Nanobody substitutions against a STAS/SEC14 domain-containing protein

The target is a STAS/SEC14 domain-containing protein from Paraglaciecola.

Target sequence: MNMTKPLDDSPAHFKIRISERLIVVRTKGTWTLQTDMAYLSELGEAMHSMRGNTWAVLVDMRGWVVPETVSSSPFKLKAQLDRRNQKLECWIVDDMEQGNALLPYFQASGIVPKRFLDPTDAIAYLHHAKFVNDKVSFEQLNGLLERD

Starting nanobody, numbered sequentially: QVQLVETGGGLVQAGGSLRLSCAASGRTFSSYRIAWFRQAPGTEREFVALIFRFSVTFYADSVKGRFVISRDNDKNMAYLQMNSLKSEDTAIYYCGAASVDQYENLLSPEGYAYWGQGTQVTVSS

This is the structural model for those sequences.
């Protein structure tokens, strides 16, 4: 029995891709705890692959909903991620309050996620910080996320 | 299939430290999430700590900040470093394994298909 299959037809979705020292993440849809746990597992794999370098994360979370039953789950609240050598966390958001439930997970690392309404601004910020090169555009990073 | 063996238990004074080891047999150790549970007399096994394949850990509130779970996939080992031990930590400690595709009940014994025999930790005042 594949326990990852959702019971309703609402889409729940994430993709994680790596471009050099940048982990590129797309999250969308309404998540279940099962989706969140699969995401944590894949994110942990991506972070492990970054060992030995400084790195950054870009999350495009537009259209993403994490119900309180998931975000307040005792299991979710106990999760810890190894963010050693992570320098930046950038979020492309629907609004400037999106992602507030995630902020406690960054306290131990000292990283303060930075929100952007416009993807172009997020890319410019990452370029200035040397995590994307001069010729990378949001379309190119989005193309990475379109790959299966 | 994986077989698990715990070592490193013993008697320790309150405030002291112990390091538990969980040795796994089998080439597929990295296919499992590894957890520590503990059981005091007259109680059910209670969750202590969980580690995914990489970079993700979970702790019971009662041990957070004092215990550290880790693993070495190349050596088929998982570890529980227990610091600032209290008399309430006295228990038999078990390591358990769950397949990486198991998403339910990971904070309870029901989520784990394989267990070691346990190792006794006794914390004296």
């Amino acid at each position: 029995m594949n326990m990852t299959k959702p019971l309703d037809d609402s889409p729940a979705h994430f993709k994680i891709r790596i471009s050099e020292r940048l982990i590129v993440v797309r999250t969308k849809g309404t998540w279940t705890l099962q989706t969140d746990m699969a995401y944590l597992s894949e994110l942990g794999e991506a972070m492990h692959s970054m060992r030995g370098n400084t790195w950054a994360v870009l999350v495009d979370m537009r259209g993403w909903v994490v119900p309180e039953t998931v975000s307040s789950s005792p299991f979710k609240l106990k999760a810890q991620l190894d963010r050693r050598n992570q320098k930046l966390e950038c979020w492309i958001v629907d609004d400037m309050e999106q992602g507030n439930a995630l902020l406690p997970y960054f306290q131990a690392s000292g990283i303060v996620p930075k929100r952007f309404l416009d993807p172009t601004d997020a890319i410019a910020y990452l370029h200035h910080a040397k995590f994307v090169n001069d010729k990378v555009s949001f379309e190119q990073l989005n193309g990475l996320l379109e790959r299966d | 299939q994986v077989q698990l063996v715990e070592t490193g238990g013993g008697l320790v004074q309150a405030g002291g430290s112990l390091r538990l080891s969980c040795a796994a047999s089998g080439r597929t150790f990295s296919s499992y999430r590894i957890a520590w549970f503990r059981q005091a007399p007259g109680t059910e096994r209670e969750f202590v700590a969980l580690i995914f394949r990489f970079s993700v850990t979970f702790y019971a509130d009662s041990v957070k900040g004092r215990f550290v779970i880790s693993r070495d996939n190349d050596k088929n080992m998982a570890y529980l470093q227990m610091n600032s031990l209290k008399s309430e930590d006295t228990a038999i400690y078990y390591c358990g394994a769950a397949s990486v595709d198991q998403y339910e009940n990971l904070l309870s014994p029901e989520g784990y298909a394989y267990w070691g025999q346990g190792t006794q930790v006794t914390v004296s005042s």

All structures and binding outcomes here come from computation rather than experiment.

1. The predicted binding call for F58→L/L107→V is a large loss. In the parent sequence, CDR2 residue F58 rests against target F75, K78 and A79, while L107 in CDR3 shares F75 and K78. The variant has no reliable modelled placement. Both substitutions shrink side chains on the same patch, so either could be responsible.

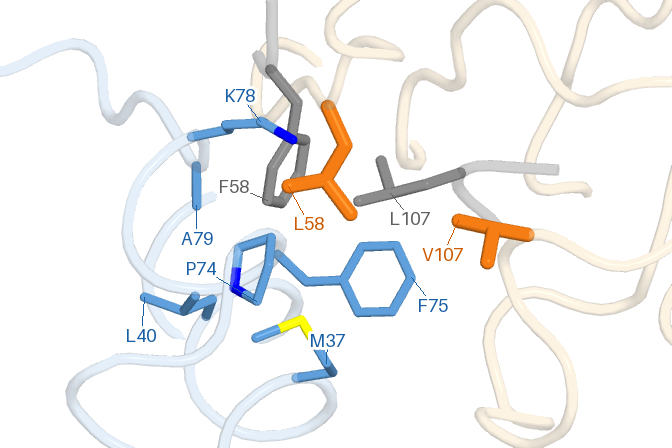
F58→L/L107→V near target F75, K78 and A79, with old side chains gray, new ones orange and target residues blue. The close-ups each come from a single predicted structure, whose polar contacts are dashed; the description keeps to bonds found in a majority of the models.

2. Introduce F54→M and you get a steep decline in predicted binding. F54 in CDR2 lies against target helix residues E45 and H48, and with methionine the complex becomes uncertain. A flexible chain probably cannot replace the flat, rigid surface of a ring here.

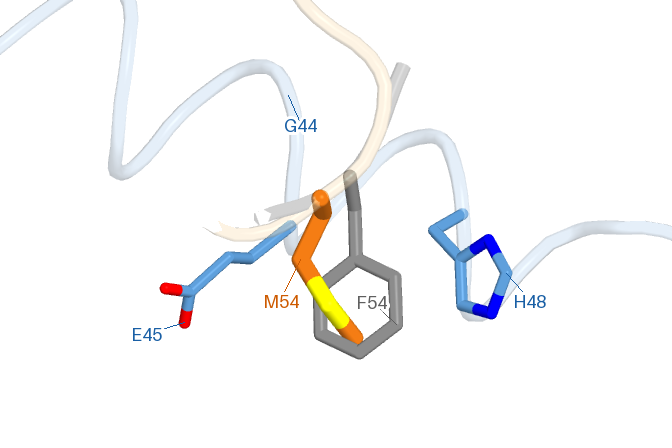
F54→M beside target G44, E45 and H48.

3. One would expect S55→T/L106→R/L107→R to bind much more weakly than the parent sequence. S55 touches target G44 and makes a backbone hydrogen bond with D82. Both leucines cover target F75, with L106 also reaching M37 and L107 reaching K78. No dependable pose emerges. Arginines may suit this greasy patch and its lysine poorly, though the threonine could also contribute.

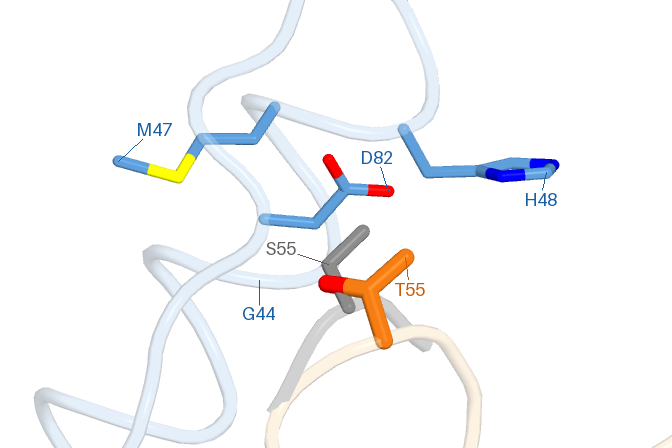
S55→T, overlaid on the earlier design's pose, near target G44, M47, H48 and D82.

4. Predicted binding strength for S55→P/T57→I/L107→D is far higher than for the parent sequence. P55 gives up the hydrogen bond to target D82 and only grazes that area. I57 keeps the backbone hydrogen bond to target Q80, and D107 stays against F75 but leaves K78.

Elsewhere, binder F47, V56 and F58 gain contact with target F75, L40 and M37 respectively, while binder F52 loses F75 and R53 loses its salt bridge to target E45. The new hydrophobic packing may outweigh the losses, but no single substitution can be credited. All three carry forward.

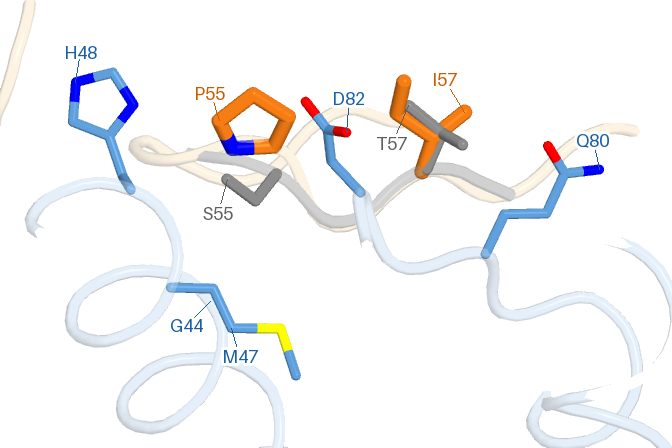
S55→P/T57→I near target G44, H48, Q80 and D82.

5. For I34→M/F54→Y/Y103→F, the computed verdict is an impaired binder. Binder position 34, in CDR1, makes no lasting target contact with either residue. Y54 retains target E45 and H48, and F103 in CDR3 retains target Q34, M37, A38 and S41. These unchanged contacts do not explain the decline.

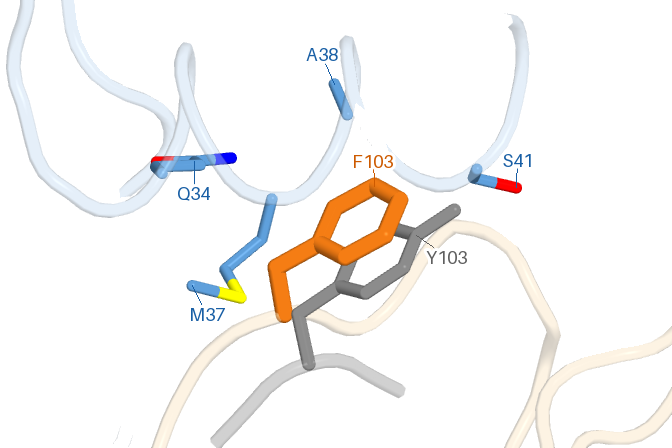
Y103→F against target Q34, M37, A38 and S41.

6. The call for Y103→F alone is a large predicted loss. Y103 lies along the target helix at Q34, M37, A38 and S41, and removing its hydroxyl leaves the binding mode unresolved. That is surprising, since F103 kept those contacts in design 5. This parent sequence may simply be easy to unsettle.

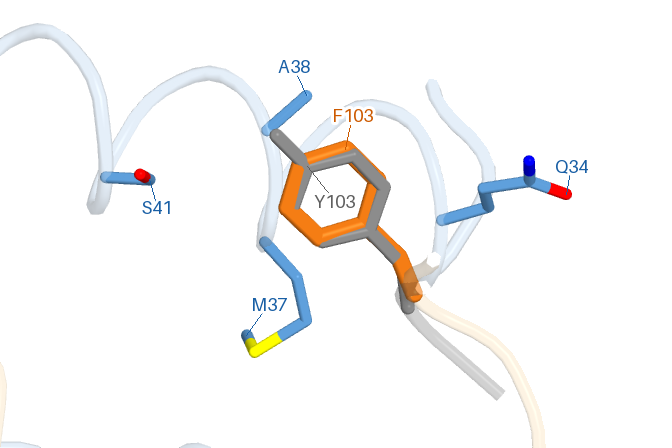
Y103→F by target helix residues Q34, M37, A38 and S41.

7. Put in P55→K and predicted binding improves. Proline only brushed target H48, Q80, L81 and D82, whereas lysine settles against G44, M47, H48 and D82. It restores the backbone hydrogen bond with D82, plausibly because proline has no amide hydrogen to donate, and adds a salt bridge to the same residue. These gains seem to outweigh the nearby positive charge of target R84. Binder E104 also picks up target Q34, and K55 joins the parent sequence.

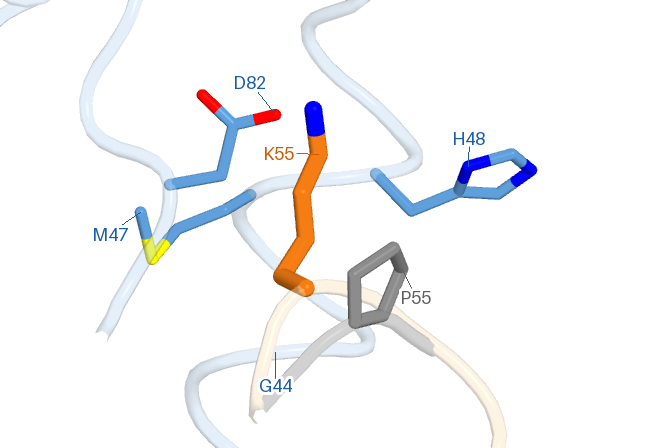
P55→K among target G44, M47, H48 and D82.

8. F58→W is expected to bind far more weakly than the parent sequence. F58 by now fits among target M37, F75, K78 and A79, and the tryptophan variant cannot be placed with confidence. The larger ring system probably overfills a space that suits phenylalanine.

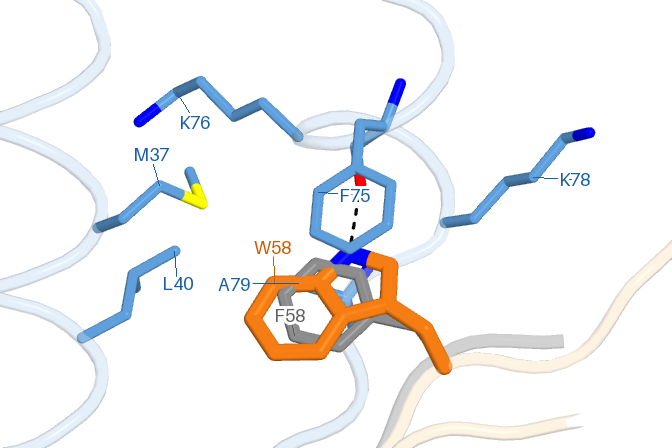
F58→W near target M37, F75, K78 and A79.

9. With Y103→F on the K55 background, predicted binding seems about level with the parent sequence. Either ring covers target Q34, M37 and A38, so the hydroxyl looks dispensable here. The contrast with design 6 suggests that tolerance depends on the rest of the interface, perhaps on K55 steadying it. Y103 stays.

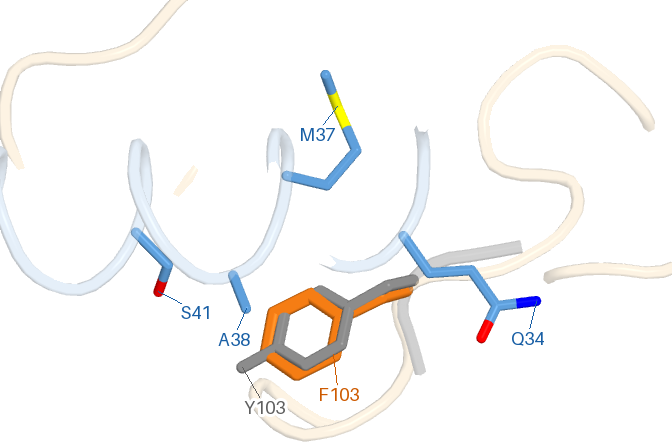
Y103→F alongside target Q34, M37 and A38.

10. F54→K/V56→F/Y59→H comes out as a severely impaired binder in the prediction. In the parent's CDR2, F54 meets target E45 and H48, V56 meets L40 and L81, and Y59 meets Q80. The variant yields no trustworthy complex. Losing the ring at 54 would echo design 2, and phenylalanine may crowd the valine's site, but the effects cannot be separated.

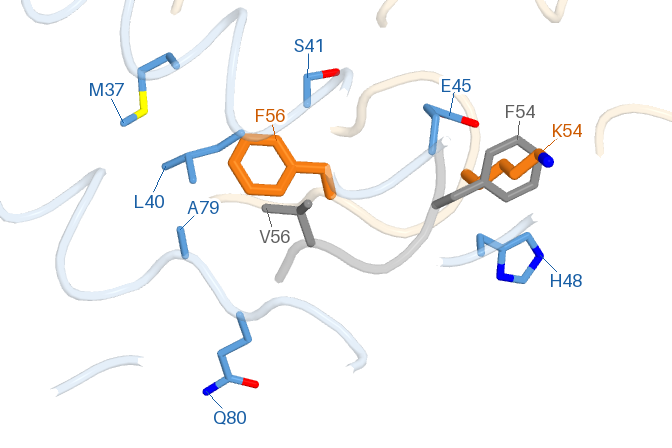
V56→F/F54→K near target L40, E45, H48 and Q80.

11. The modelled call for L106→Y is a large loss. Leucine touches target F75, and tyrosine reaches M37 as well. Binder R53 also gains packing against target E45. However, binder L50, Y103 and E104 lose target F75, M37 and Q34 respectively. The bigger side chain appears to win its contact by displacing its neighbours.

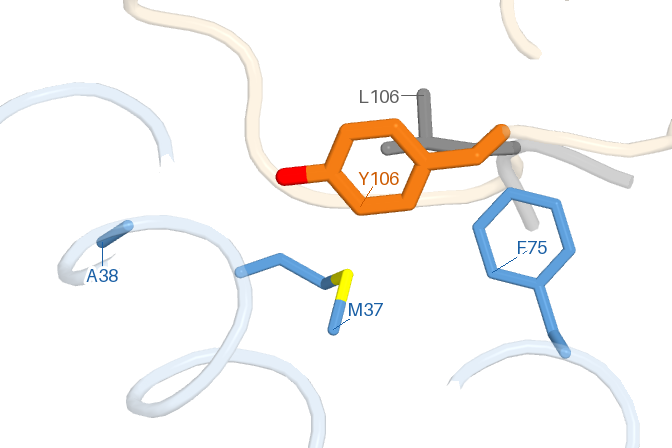
L106→Y beside target M37, A38 and F75.

12. Introduce K55→H and predicted binding falls sharply. The salt bridge and backbone hydrogen bond to target D82 both disappear, along with the packing against G44 and M47. Histidine only skims target H48, Q80, L81 and D82, much as proline did. Since histidine could donate a backbone hydrogen bond, lysine's reach and charge probably matter too.

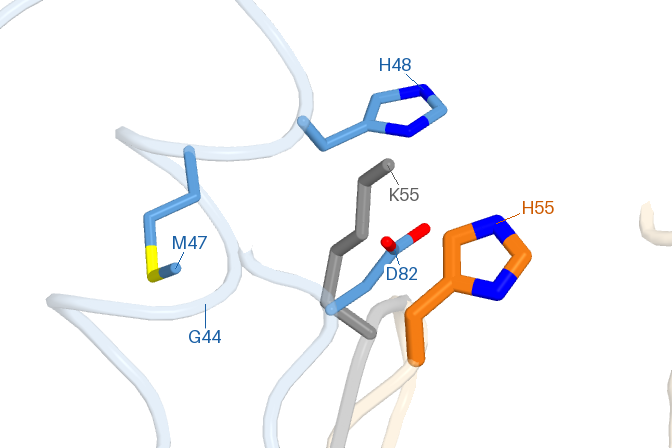
K55→H near target G44, M47, H48 and D82.

13. One would expect Y103→Q to bind much less tightly than the parent sequence. Tyrosine covers target Q34, M37 and A38, but glutamine gives no convincing pose. Given that phenylalanine is tolerated on this background, the missing ring is the likely cause.

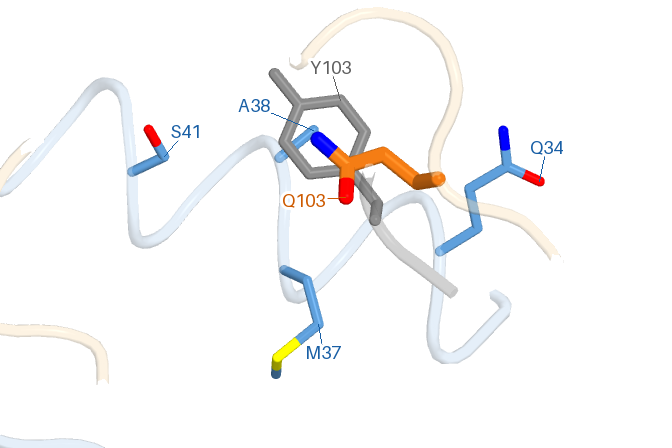
Y103→Q by target Q34, M37 and A38.

14. Computed binding strength for Y103→S is far below that of the parent sequence, and the placement is again uncertain. Serine keeps a hydroxyl but is presumably too small to span target Q34, M37 and A38 as tyrosine does.

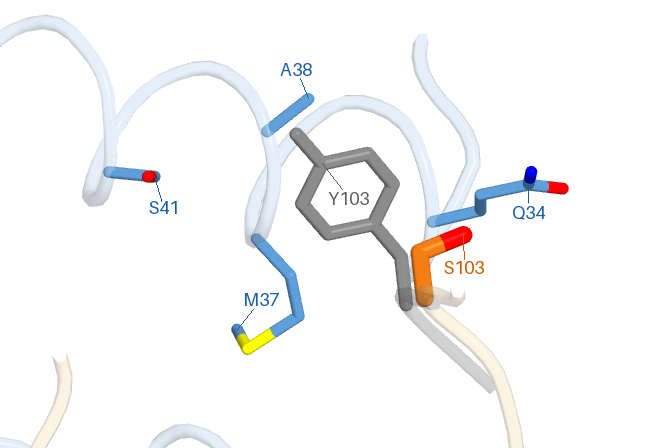
Y103→S, superimposed on the earlier design's pose, near target Q34, M37 and A38.

15. For F54→Y/Y103→F, the predicted verdict is a roughly equivalent binder. Y54 keeps target E45 and H48, while F103 holds M37 and A38 but slips off Q34. Binder L50 also loses target F75. Keeping both positions aromatic seems to preserve enough of the fit, and the parent sequence is unchanged.

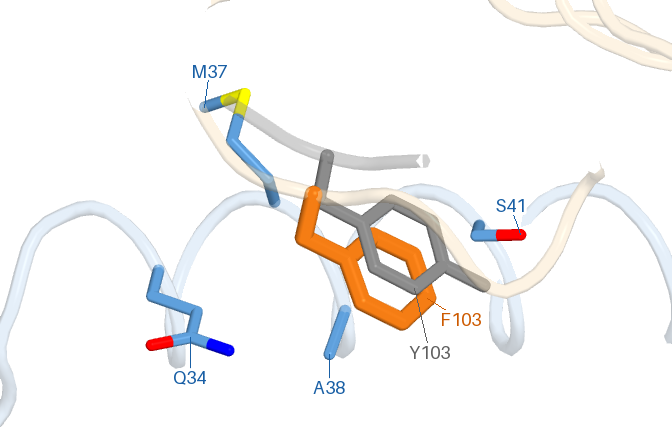
Y103→F next to target Q34, M37 and A38.

16. The binding call for R53→K/L106→F is a large predicted loss. In models of the current parent sequence, R53 in CDR2 again forms a salt bridge with target E45, and L106 touches target F75. The variant finds no reliable binding mode. A ring at 106 may crowd the site, as in design 11, and the shorter lysine may reach E45 less well.

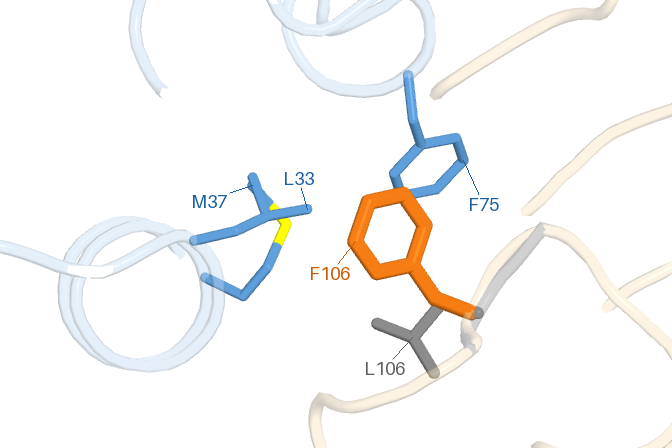
L106→F, placed on the earlier design's pose, near target L33, M37 and F75.

17. Make R53→N/F58→L/Y59→E and you get a steep drop in modelled binding, with no well-defined complex. The substitutions remove the charge that pairs with target E45, the ring among M37, F75, K78 and A79, and the ring against Q80. F58→L also appeared in design 1, which makes it a suspect without isolating it.

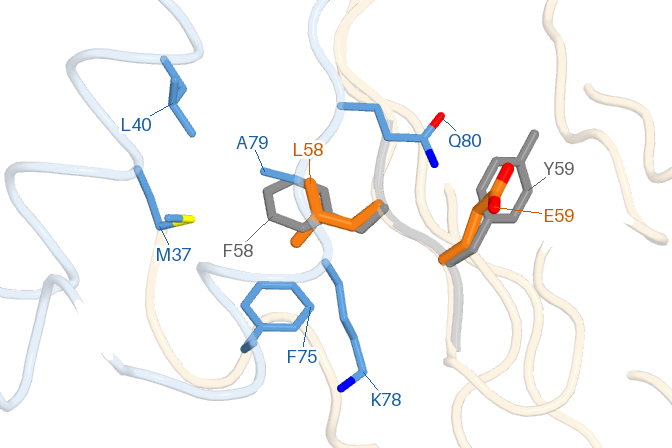
F58→L/Y59→E, overlaid on the earlier design's pose, near target M37, F75, K78, A79 and Q80.

18. F54→Y/A98→I is expected to bind more tightly than the parent sequence. Y54 meets target E45 and H48 just as phenylalanine did, and position 98 in CDR3 has no persistent target contact before or after. Binder L106 gains target M37. Isoleucine might support the CDR3 loop from within, but neither substitution is tested alone. Both are kept.

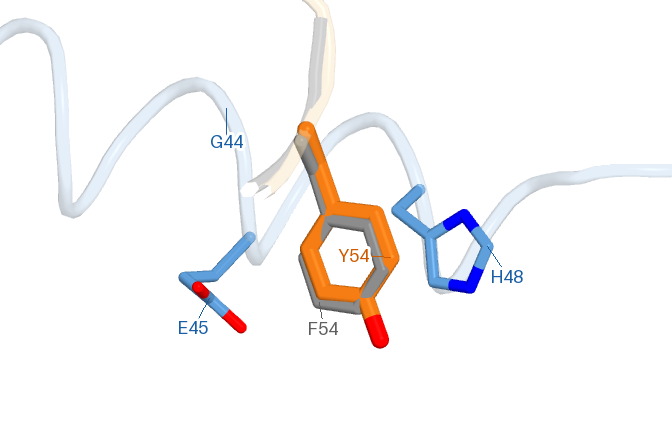
F54→Y against target G44, E45 and H48.

Design 18 is the best overall, carrying F54→Y/S55→K/T57→I/A98→I/L107→D relative to the start. Its interface is confidently modelled, and its predicted binding is far better than that of the starting nanobody.

Final sequence: QVQLVETGGGLVQAGGSLRLSCAASGRTFSSYRIAWFRQAPGTEREFVALIFRYKVIFYADSVKGRFVISRDNDKNMAYLQMNSLKSEDTAIYYCGAISVDQYENLDSPEGYAYWGQGTQVTVSS

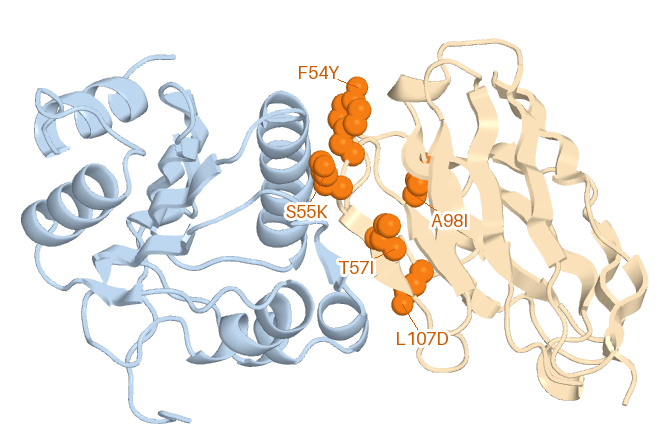
The final complex, with the target pale blue, the binder pale orange and side chains that differ from the start as orange spheres.

For this target, the predictions favor an interface carried by CDR2 and supported by CDR3. In CDR2, they favor lysine at 55 to pair with target D82, an aromatic at 54 against E45 and H48, and phenylalanine at 58 among M37, F75, K78 and A79. The best design also keeps R53 paired with target E45, V56 against L40 and L81, and the backbone of I57 bonded to Q80, though none of these is tested separately.

In CDR3, they favor an aromatic at 103 over target Q34, M37 and A38, with tyrosine safer than phenylalanine across backgrounds, and leucine at 106 against M37 and F75. I98 and D107 belong to favorable combinations, but their individual value is unknown.

The predictions argue against giving up the rings at binder 54 or 103, putting histidine or proline in place of K55, or adding bulk at 58 or 106.